Scientist: I'm looking at the surface of the target that the binder covers, and it seems to be mostly helical, with both greasy and polar groups. The target is a hemerythrin-like domain-containing protein from Oceanospirillum, possibly just one domain of it.
Target sequence: MSDLIADLRTQHYDQPAMDKAHHRFTALLGALPLATKQAIPALLASLRREVIDHFDQEERFMQMTGYERYDAHREQHQLFLKQLDEYQNVLESGGADIQKVHWSLCQWQHDHEKIWDEPLASFLNYNASWHPHHIEEAS
The binder is a nanobody, numbered straight along its chain.
Starting binder: QVQLVESGGGLVQPGRSLRLSCAASGYTISGFVMAWYRQAPGKQRELVASINRSSRTYYADSVKGRFTISRDNGKNTVYLQMNSLKPEDTAVYYCNVIFGNYWGQGTQVTVSS

Computed backbone of the complex, before any changes:
């Protein structure tokens, strides 16, 4: 549990917009197991808003560049939003504890960033590294 | 010397067509996402269209169905076919690698009766 959240806090992909969004989401995740029962619904709503903004930003980048894995990556975003709604419902019904939900969210973020976001960041950074004096830098 | 040189602009009446060219010299563009941008007076530069190395394309909503981006990697060149031109298409058009920070002189497109 603690190793996973520490990993999330240090994950870095050299894409400032993506890294900034990941940092904001990770901070909200870290607050979840510390929240009072009364504060959890508001915190989950904040997580949902942050993740929607993050997904919209990534999807814009993927659309603008013709990214080949766009459809598959967007599907992962939609599946997570559905899962987040299910977590909210289960917590409201008393069916699961916050520690289990927190672990699952951290695992999802860790895996999503490694499997889906890291390749996207590498693709964006490759194009952004283009330089009009390419021949001079290559020497 | 590495250059992206835009050409093909001009003054045309609404409803007409223009074809812009972006020729690269000094390096190969085939591995990059190439794009056309435009900047109208007093406005921010905006992405118009892009084409990746596998020829998948993107278009801004304002130009979908009217503009077509293409690439000829053998000629190291990117094109923008602009059909059904409107006065709001008036701008300086620039070619670049997507999200690139180097800009050439561009080519002026003016759509006016």
């Amino acid at each position: 549990m603690s190793d996973l959240i520490a990993d999330l806090r240090t994950q870095h992909y050299d894409q400032p917009a993506m890294d900034k969004a990941h940092h904001r989401f990770t901070a909200l995740l870290g607050a979840l197991p510390l929240a009072t029962k009364q504060a959890i619904p508001a915190l989950l709503a904040s997580l949902r808003r942050e993740v929607i903004d993050h997904f919209d930003q990534e999807e814009r980048f993927m659309q603008m560049t013709g990214y080949e894995r766009y459809d598959a990556h967007r599907e992962q975003h939609q599946l997570f939003l559905k899962q987040l709604d299910e977590y909210q419902n289960v917590l409201e019904s008393g069916g699961a504890d916050i520690q289990k939900v927190h672990w699952s969210l951290c695992q999802w973020q860790h895996d999503h960033e490694k499997i889906w976001d890291e390749p996207l960041a590498s693709f964006l950074n490759y194009n952004a590294s283009w330089h009009p004096h390419h021949i001079e830098e290559a020497s | 010397q590495v250059q992206l040189v835009e050409s093909g602009g001009g003054l045309v009446q609404p409803g007409r067509s223009l074809r812009l060219s972006c020729a690269a010299s000094g390096y190969t563009i085939s591995g990059f996402v190439m794009a056309w941008y435009r900047q109208a007076p007093g406005k921010q530069r905006e992405l118009v269209a892009s084409i990746n190395r596998s020829s998948r394309t993107y278009y801004a909503d304002s130009v979908k169905g009217r503009f077509t981006i293409s690439r000829d990697n053998g000629k190291n060149t990117v094109y923008l076919q602009m059909n059904s031109l409107k006065p709001e298409d008036t701008a300086v058009y620039y070619c670049n690698v997507i999200f690139g920070n180097y800009w050439g002189q561009g080519t002026q497109v003016t759509v006016s009766s």
What does it touch?

Colleague: Two helical stretches of the target and the loops beside them. Target Q63, M64 and T65 lead into a loop with G66, Y67 and E68. Further along, F123, Y126 and N127 lead to W130, H131 and P132. Binder CDR1 and CDR3 lean on the W130 side, while CDR2 covers M64 and G66. All of this is computed, not measured: each effect we discuss is read from how a structure prediction model scores the interface.

Scientist: Take the starting design as the current lead. If we swap in the V33S/Y58F variant, does the binder hold onto the target any differently?

Colleague: Yes, it is predicted to lose much of its hold. In the lead, V33 in CDR1 sits against target T65, F123 and N127, and its backbone hydrogen-bonds to N127. Y58 in CDR2 covers Q63 and M64. The variant's placement is too uncertain to read new contacts. Serine is smaller and more polar than valine, so it probably fills the space by F123 less well, but the two mutations aren't separated.

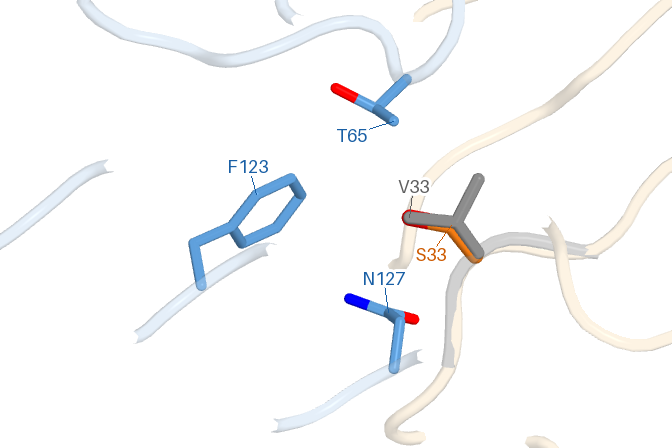
Close-up of V33S near target T65, F123 and N127, with the old side chain in gray, the new one in orange and the target's residues in blue. In every panel, a dashed line is a polar contact in that particular model; the text follows the consensus of the predictions, so the two can differ.

Scientist: The lead stays as it was, then. Any binding penalty from F32Y/G100S?

Colleague: None; it's a predicted bonus, and this variant becomes the current lead. F32, in CDR1, lies against target Y126 and W130; Y32 keeps both and adds N127. In CDR3, G100 has no steady contact, whereas S100 rests on W130. Nearby F99 also picks up A128. Tyrosine keeps the aromatic ring and adds a polar hydroxyl, which may suit this mixed patch. The pair shares the credit.

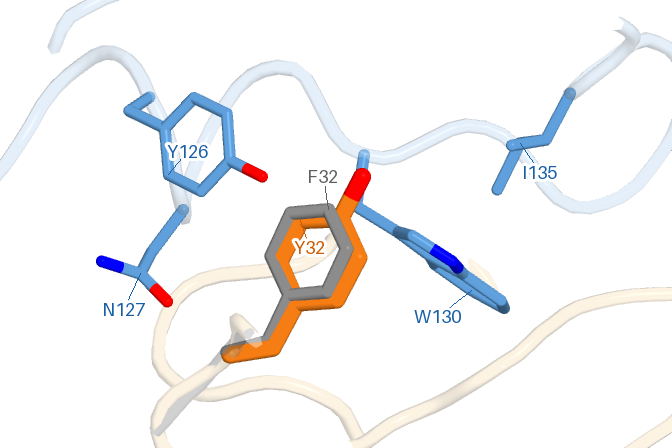
Close-up of F32Y near target Y126, N127, W130 and I135.

Scientist: On that new lead, does the Y27F/R56G/Y58V variant gain or lose affinity for the target?

Colleague: It loses affinity, by prediction. F27 in CDR1 still sits against target W130, as Y27 does. The CDR2 changes cost contacts: R56 lightly brushes G66, Y67 and E68, but G56 reaches nothing steadily, and V58 keeps Q63 while giving up M64. The binder also shifts. Glycine and valine are smaller than what they replace, so lost coverage is a likely reason.

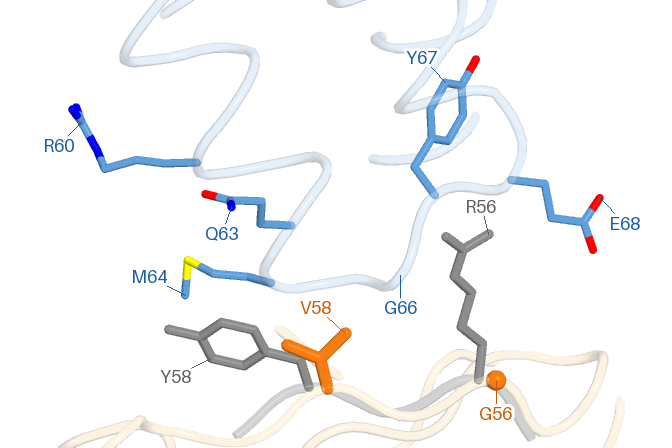
Close-up of Y58V and R56G near target R60, Q63, M64, G66, Y67 and E68.

Scientist: So those three are dropped. Tell me whether the S50I/Y102L variant gains or loses affinity for the target.

Colleague: It is expected to lose affinity. The side chain of S50, in CDR2, hydrogen-bonds to the backbone of target M64; I50 instead presses against F61 and M64. In CDR3, Y102 touches W130, H131 and P132, while L102 has no steady contact. The whole binder sits differently. Isoleucine's side chain can't hydrogen-bond, which may matter, but the lost Y102 contacts could matter as much.

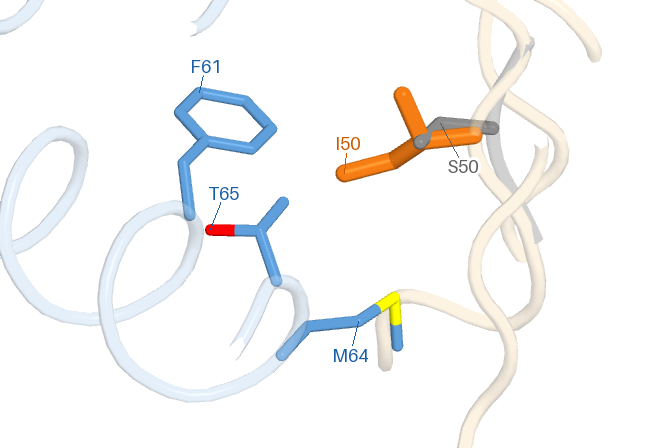
Close-up of S50I near target F61, M64 and T65.

Scientist: The lead still has S50 and Y102. Could you give me your best estimate of whether Y27F/G31L/F99S strengthens, weakens or preserves binding?

Colleague: Weakens, and by a lot, on the model's estimate. F99 in CDR3 is surrounded by target L8, M64, T65, L124 and A128, and G31 in CDR1 only grazes Y126. The model doesn't settle on a placement for the variant, so its contacts can't be compared. Serine is much smaller and more polar than phenylalanine, so it probably leaves that greasy pocket underfilled. Y27F and G31L could contribute too.

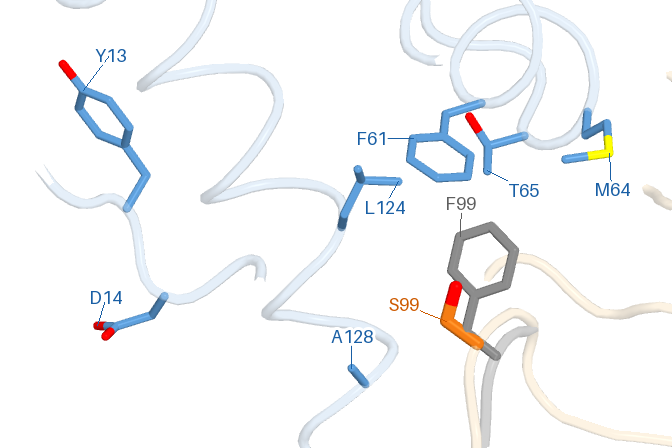
Close-up of F99S near target Y13, D14, F61, M64, T65, L124 and A128.

Scientist: Y27F again, this time with T28S. If we swap in that variant, does the binder hold on any differently?

Colleague: Yes, it is predicted to hold on better, so Y27F/T28S joins the current lead. The contacts don't explain why. F27 rests on target W130 just as Y27 did, and residue 28, also in CDR1, has no steady contact before or after. S100 even stops resting on W130.

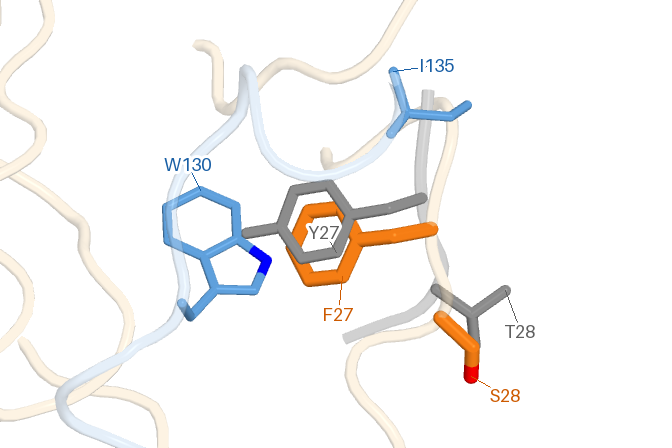
Close-up of Y27F and T28S near target W130 and I135.

Scientist: Any binding penalty from G31R/N52P/I98L?

Colleague: Yes, a large predicted penalty. The side chain of N52, in CDR2, hydrogen-bonds to the backbone of target G66, and I98 in CDR3 lies against T65 and N127. G31 only skims Y126. No new contacts can be trusted here. Proline's side chain can't replace asparagine's hydrogen bond, a plausible part of the loss, though three mutations arrive together.

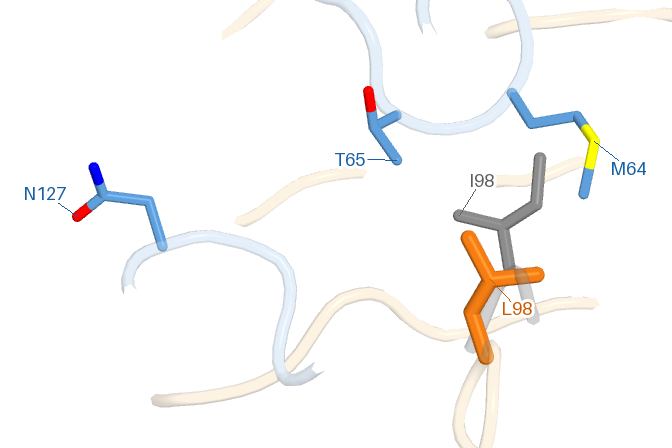
Close-up of I98L near target M64, T65 and N127.

Scientist: The lead is unchanged, so it has F27. Does the F27W/Y58W/N101S variant gain or lose affinity compared with it?

Colleague: It gains affinity, by prediction, and becomes the current lead. W27 stays on target W130. W58 keeps M64 but lets go of Q63, and S101 in CDR3 just grazes A128 and H131, where N101 had nothing steady. Framework V2 gains a hydrogen bond from its backbone to E136. Tryptophan's larger aromatic surface may suit W130, but the three mutations can't be ranked.

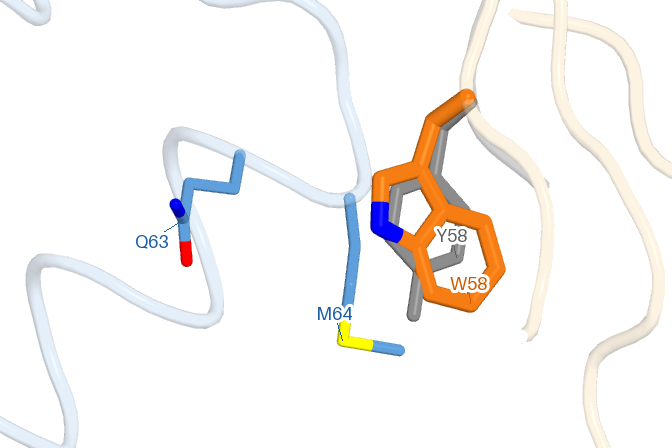
Close-up of Y58W near target Q63 and M64.

Scientist: Tell me whether the S50A/F99I/S100V variant gains or loses affinity for the target.

Colleague: It loses a great deal of affinity in the prediction. In the lead, the side chains of S50 and S100 hydrogen-bond to the backbones of target M64 and W130, and F99 lies among Y13, M64, T65, L124 and A128. The variant has no dependable placement. Alanine and valine side chains can't make hydrogen bonds, so losing both is a reasonable suspect, alongside the smaller, non-aromatic I99.

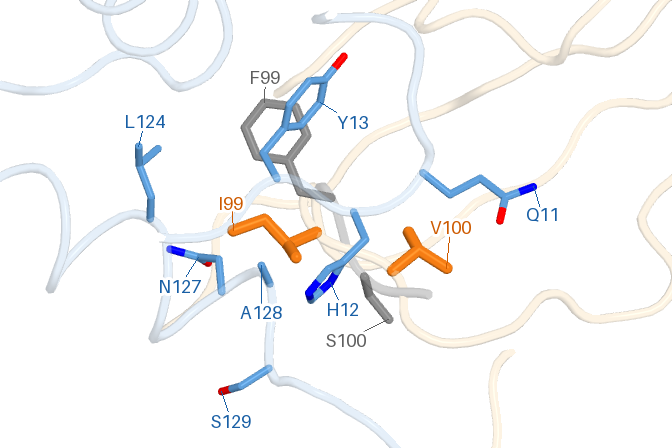
Close-up of F99I and S100V near target Q11, H12, Y13, L124, N127, A128 and S129.

Scientist: Keeping the lead, then, what is your best estimate for W27Y/I98L: does it strengthen, weaken or preserve binding?

Colleague: Weakens, strongly, by the computed estimate. Y27 still touches target W130. L98 keeps T65, and its backbone now hydrogen-bonds to N127 in place of the old side-chain packing. Elsewhere, V2 leaves I135 and E136 for W130, S100 swaps its hydrogen bond to W130's backbone for packing, and Y102 gains a hydrogen bond to H131. Tyrosine offers less surface than tryptophan, but these mixed changes don't fully explain so large a drop.

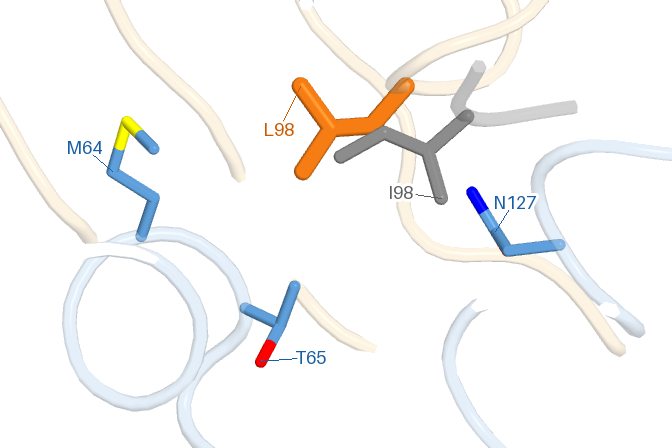
Close-up of I98L near target M64, T65 and N127.

Scientist: If we swap the Y32D/I98A variant into the lead, does the binder hold onto the target any differently?

Colleague: Yes, it loses hold badly in the model. Y32 covers target Y126, N127 and W130, and I98 covers T65 and N127. The variant's own contacts are too uncertain to use. Aspartate trades an aromatic ring for a small charged group, and alanine is shorter than isoleucine, so both probably cover less of the target.

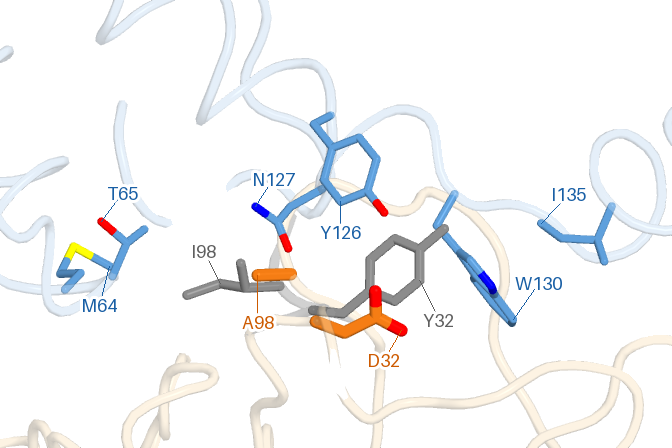
Close-up of Y32D and I98A near target M64, T65, Y126, N127, W130 and I135.

Scientist: Y32 and I98 stay. Any binding penalty from N52T/V97L?

Colleague: Yes, a heavy one is predicted. N52 supplies the side-chain hydrogen bond to target G66's backbone, and V97 in CDR3 sits against N127 and W130. What replaces those contacts is unclear. Leucine is bulkier than valine and may fit less well, but the pair doesn't show which mutation does the harm.

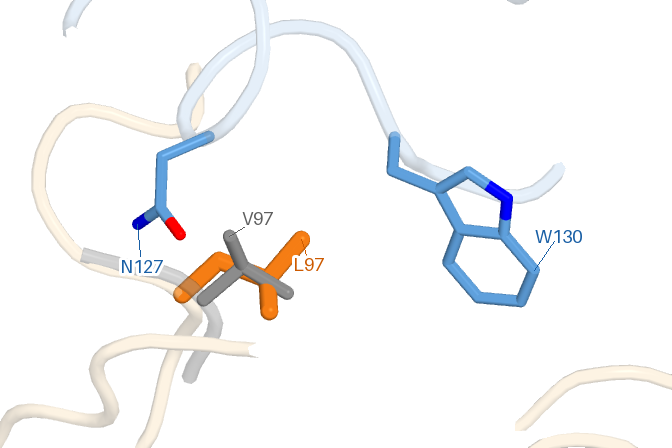
Close-up of V97L near target N127 and W130.

Scientist: How about G31R/V33M: does that variant gain or lose affinity compared with the current lead?

Colleague: It loses affinity, and the predicted loss is large despite new local contacts. R31's side chain hydrogen-bonds to the backbone of target S139. M33 keeps F123, N127 and the backbone hydrogen bond, and adds T65. S100 now packs against W130 and Y102 hydrogen-bonds to H131. But the binder shifts: V2 gives up E136 and L4 gives up W130. Both new side chains are larger, so crowding may be what moves it.

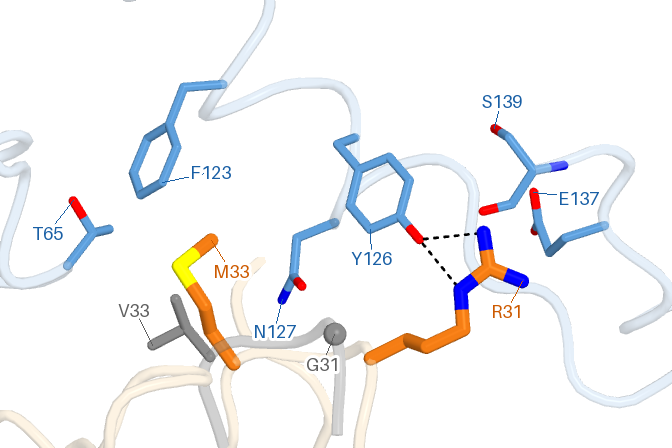
Close-up of V33M and G31R near target T65, F123, Y126, N127, E137 and S139.

Scientist: Back to the unchanged lead. Tell me whether W27V/S50R gains or loses affinity for the target.

Colleague: It loses affinity, again by a wide predicted margin. W27 sits on target W130, and S50's side chain hydrogen-bonds to M64's backbone. The variant's contacts can't be read reliably. Valine has no aromatic ring to offer W130, and arginine is long and charged where serine is small, so either could hurt.

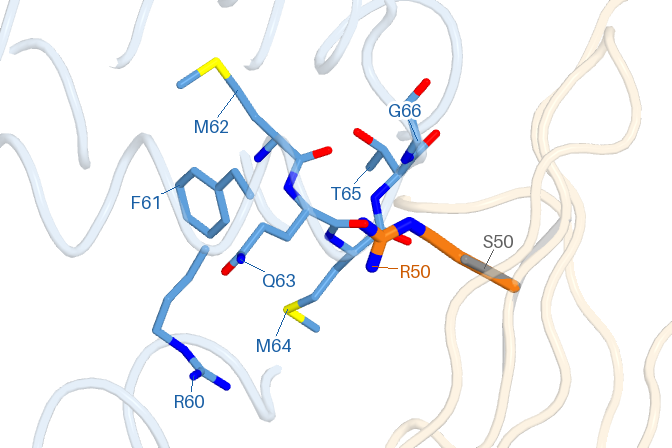
Close-up of S50R near target R60, F61, M62, Q63, M64, T65 and G66.

Scientist: And your best estimate for W27Y/N52H/W58Y: stronger, weaker or preserved?

Colleague: Much weaker, by the model's estimate. Y27 remains on target W130, and Y58 covers M64 and regains Q63. H52 packs against G66 and F123 but no longer hydrogen-bonds to G66's backbone. V2 also loses I135 and E136. The missing hydrogen bond is one likely cost; the trio doesn't isolate it.

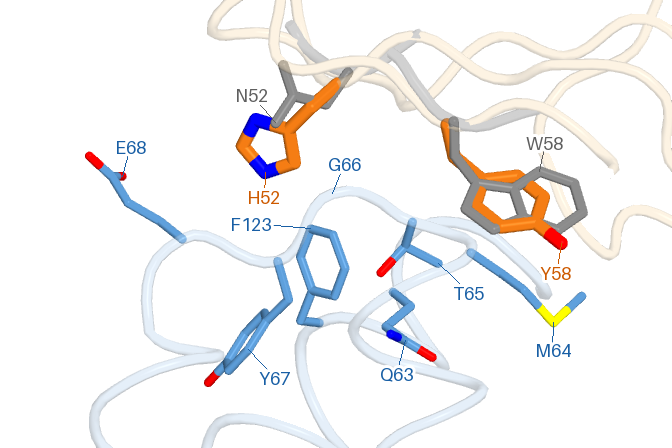
Close-up of N52H and W58Y near target Q63, M64, T65, G66, Y67, E68 and F123.

Scientist: With the lead still in place, does the S50D/S100K variant hold onto the target any differently?

Colleague: Yes, it is predicted to lose hold by a large margin. Both serines use their side chains to hydrogen-bond to target backbone, S50 at M64 and S100 at W130. No replacement contacts are clear. The variant puts a charge at each site where a small neutral group sat, which probably suits these close contacts poorly.

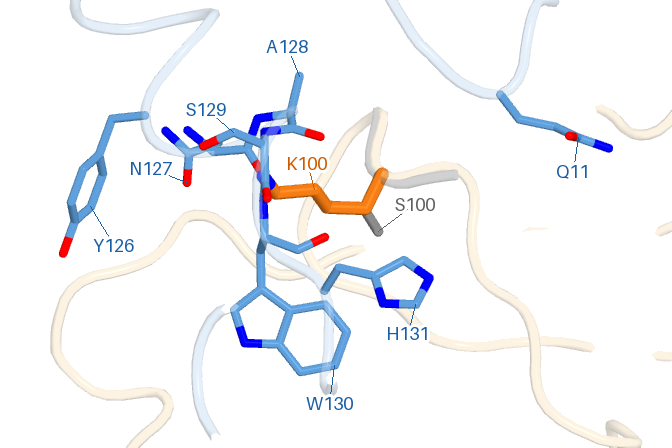
Close-up of S100K near target Q11, Y126, N127, A128, S129, W130 and H131.

Scientist: Any binding penalty from N52T/S54N?

Colleague: Yes, a predicted penalty, though not among the large ones. T52 packs against target G66 but loses the hydrogen bond N52 makes to its backbone. Residue 54, also in CDR2, only brushes E68 either way. The lost hydrogen bond is therefore the likelier cause, though S54N isn't tested alone.

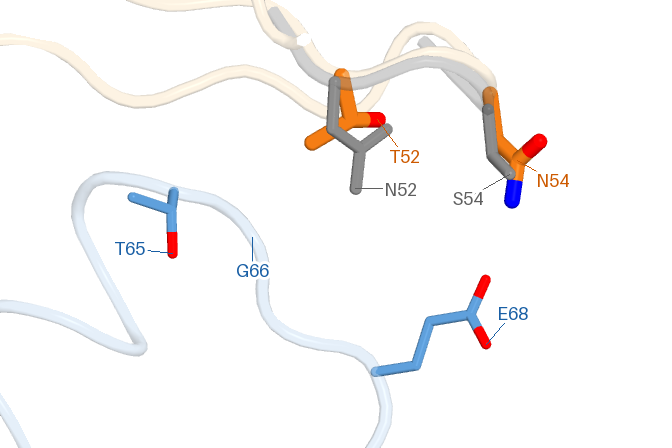
Close-up of N52T and S54N near target T65, G66 and E68.

Scientist: Which design finishes best, then?

Colleague: The F27W/Y58W/N101S variant, which also carries F32Y, G100S and T28S. Against the start, that makes Y27W, T28S, F32Y, Y58W, G100S and N101S. It is predicted to bind far better than the starting design, though whether it really binds is unknown.
Final binder: QVQLVESGGGLVQPGRSLRLSCAASGWSISGYVMAWYRQAPGKQRELVASINRSSRTWYADSVKGRFTISRDNGKNTVYLQMNSLKPEDTAVYYCNVIFSSYWGQGTQVTVSS

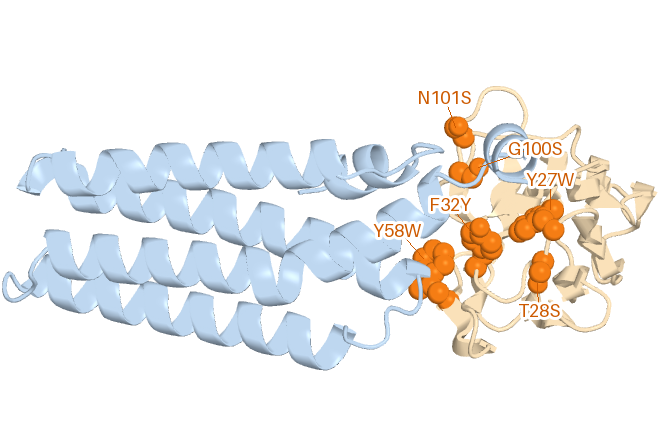
The whole final complex, with the target in pale blue, the binder in pale orange and the side chains that differ from the start as orange spheres.

Scientist: So what does this target want from a binder?

Colleague: The predictions favor aromatic side chains around target W130: tryptophan at 27 and tyrosine at 32. They also favor phenylalanine at 99, in the pocket by M64 and L124, and tyrosine at 102, near P132. Tryptophan at 58 belongs to the best design, over M64. Valine at 33 and 97 and isoleucine at 98 look well sized, since every replacement tried there comes with a loss.

Polar groups matter at specific points. Keep serine at 50 and 100 and asparagine at 52, whose side chains hydrogen-bond to target backbone. At 50, alanine, isoleucine, aspartate and arginine all appear in weaker variants; at 52, so do proline, threonine and histidine.

Avoid charge at 32, 50 and 100, and bulk at 31, where G31 sits close to Y126. Most of these mutations came in combinations, so treat each position's lesson as likely rather than proven. And a new contact alone is no guarantee: G31R/V33M gains several and still scores far worse.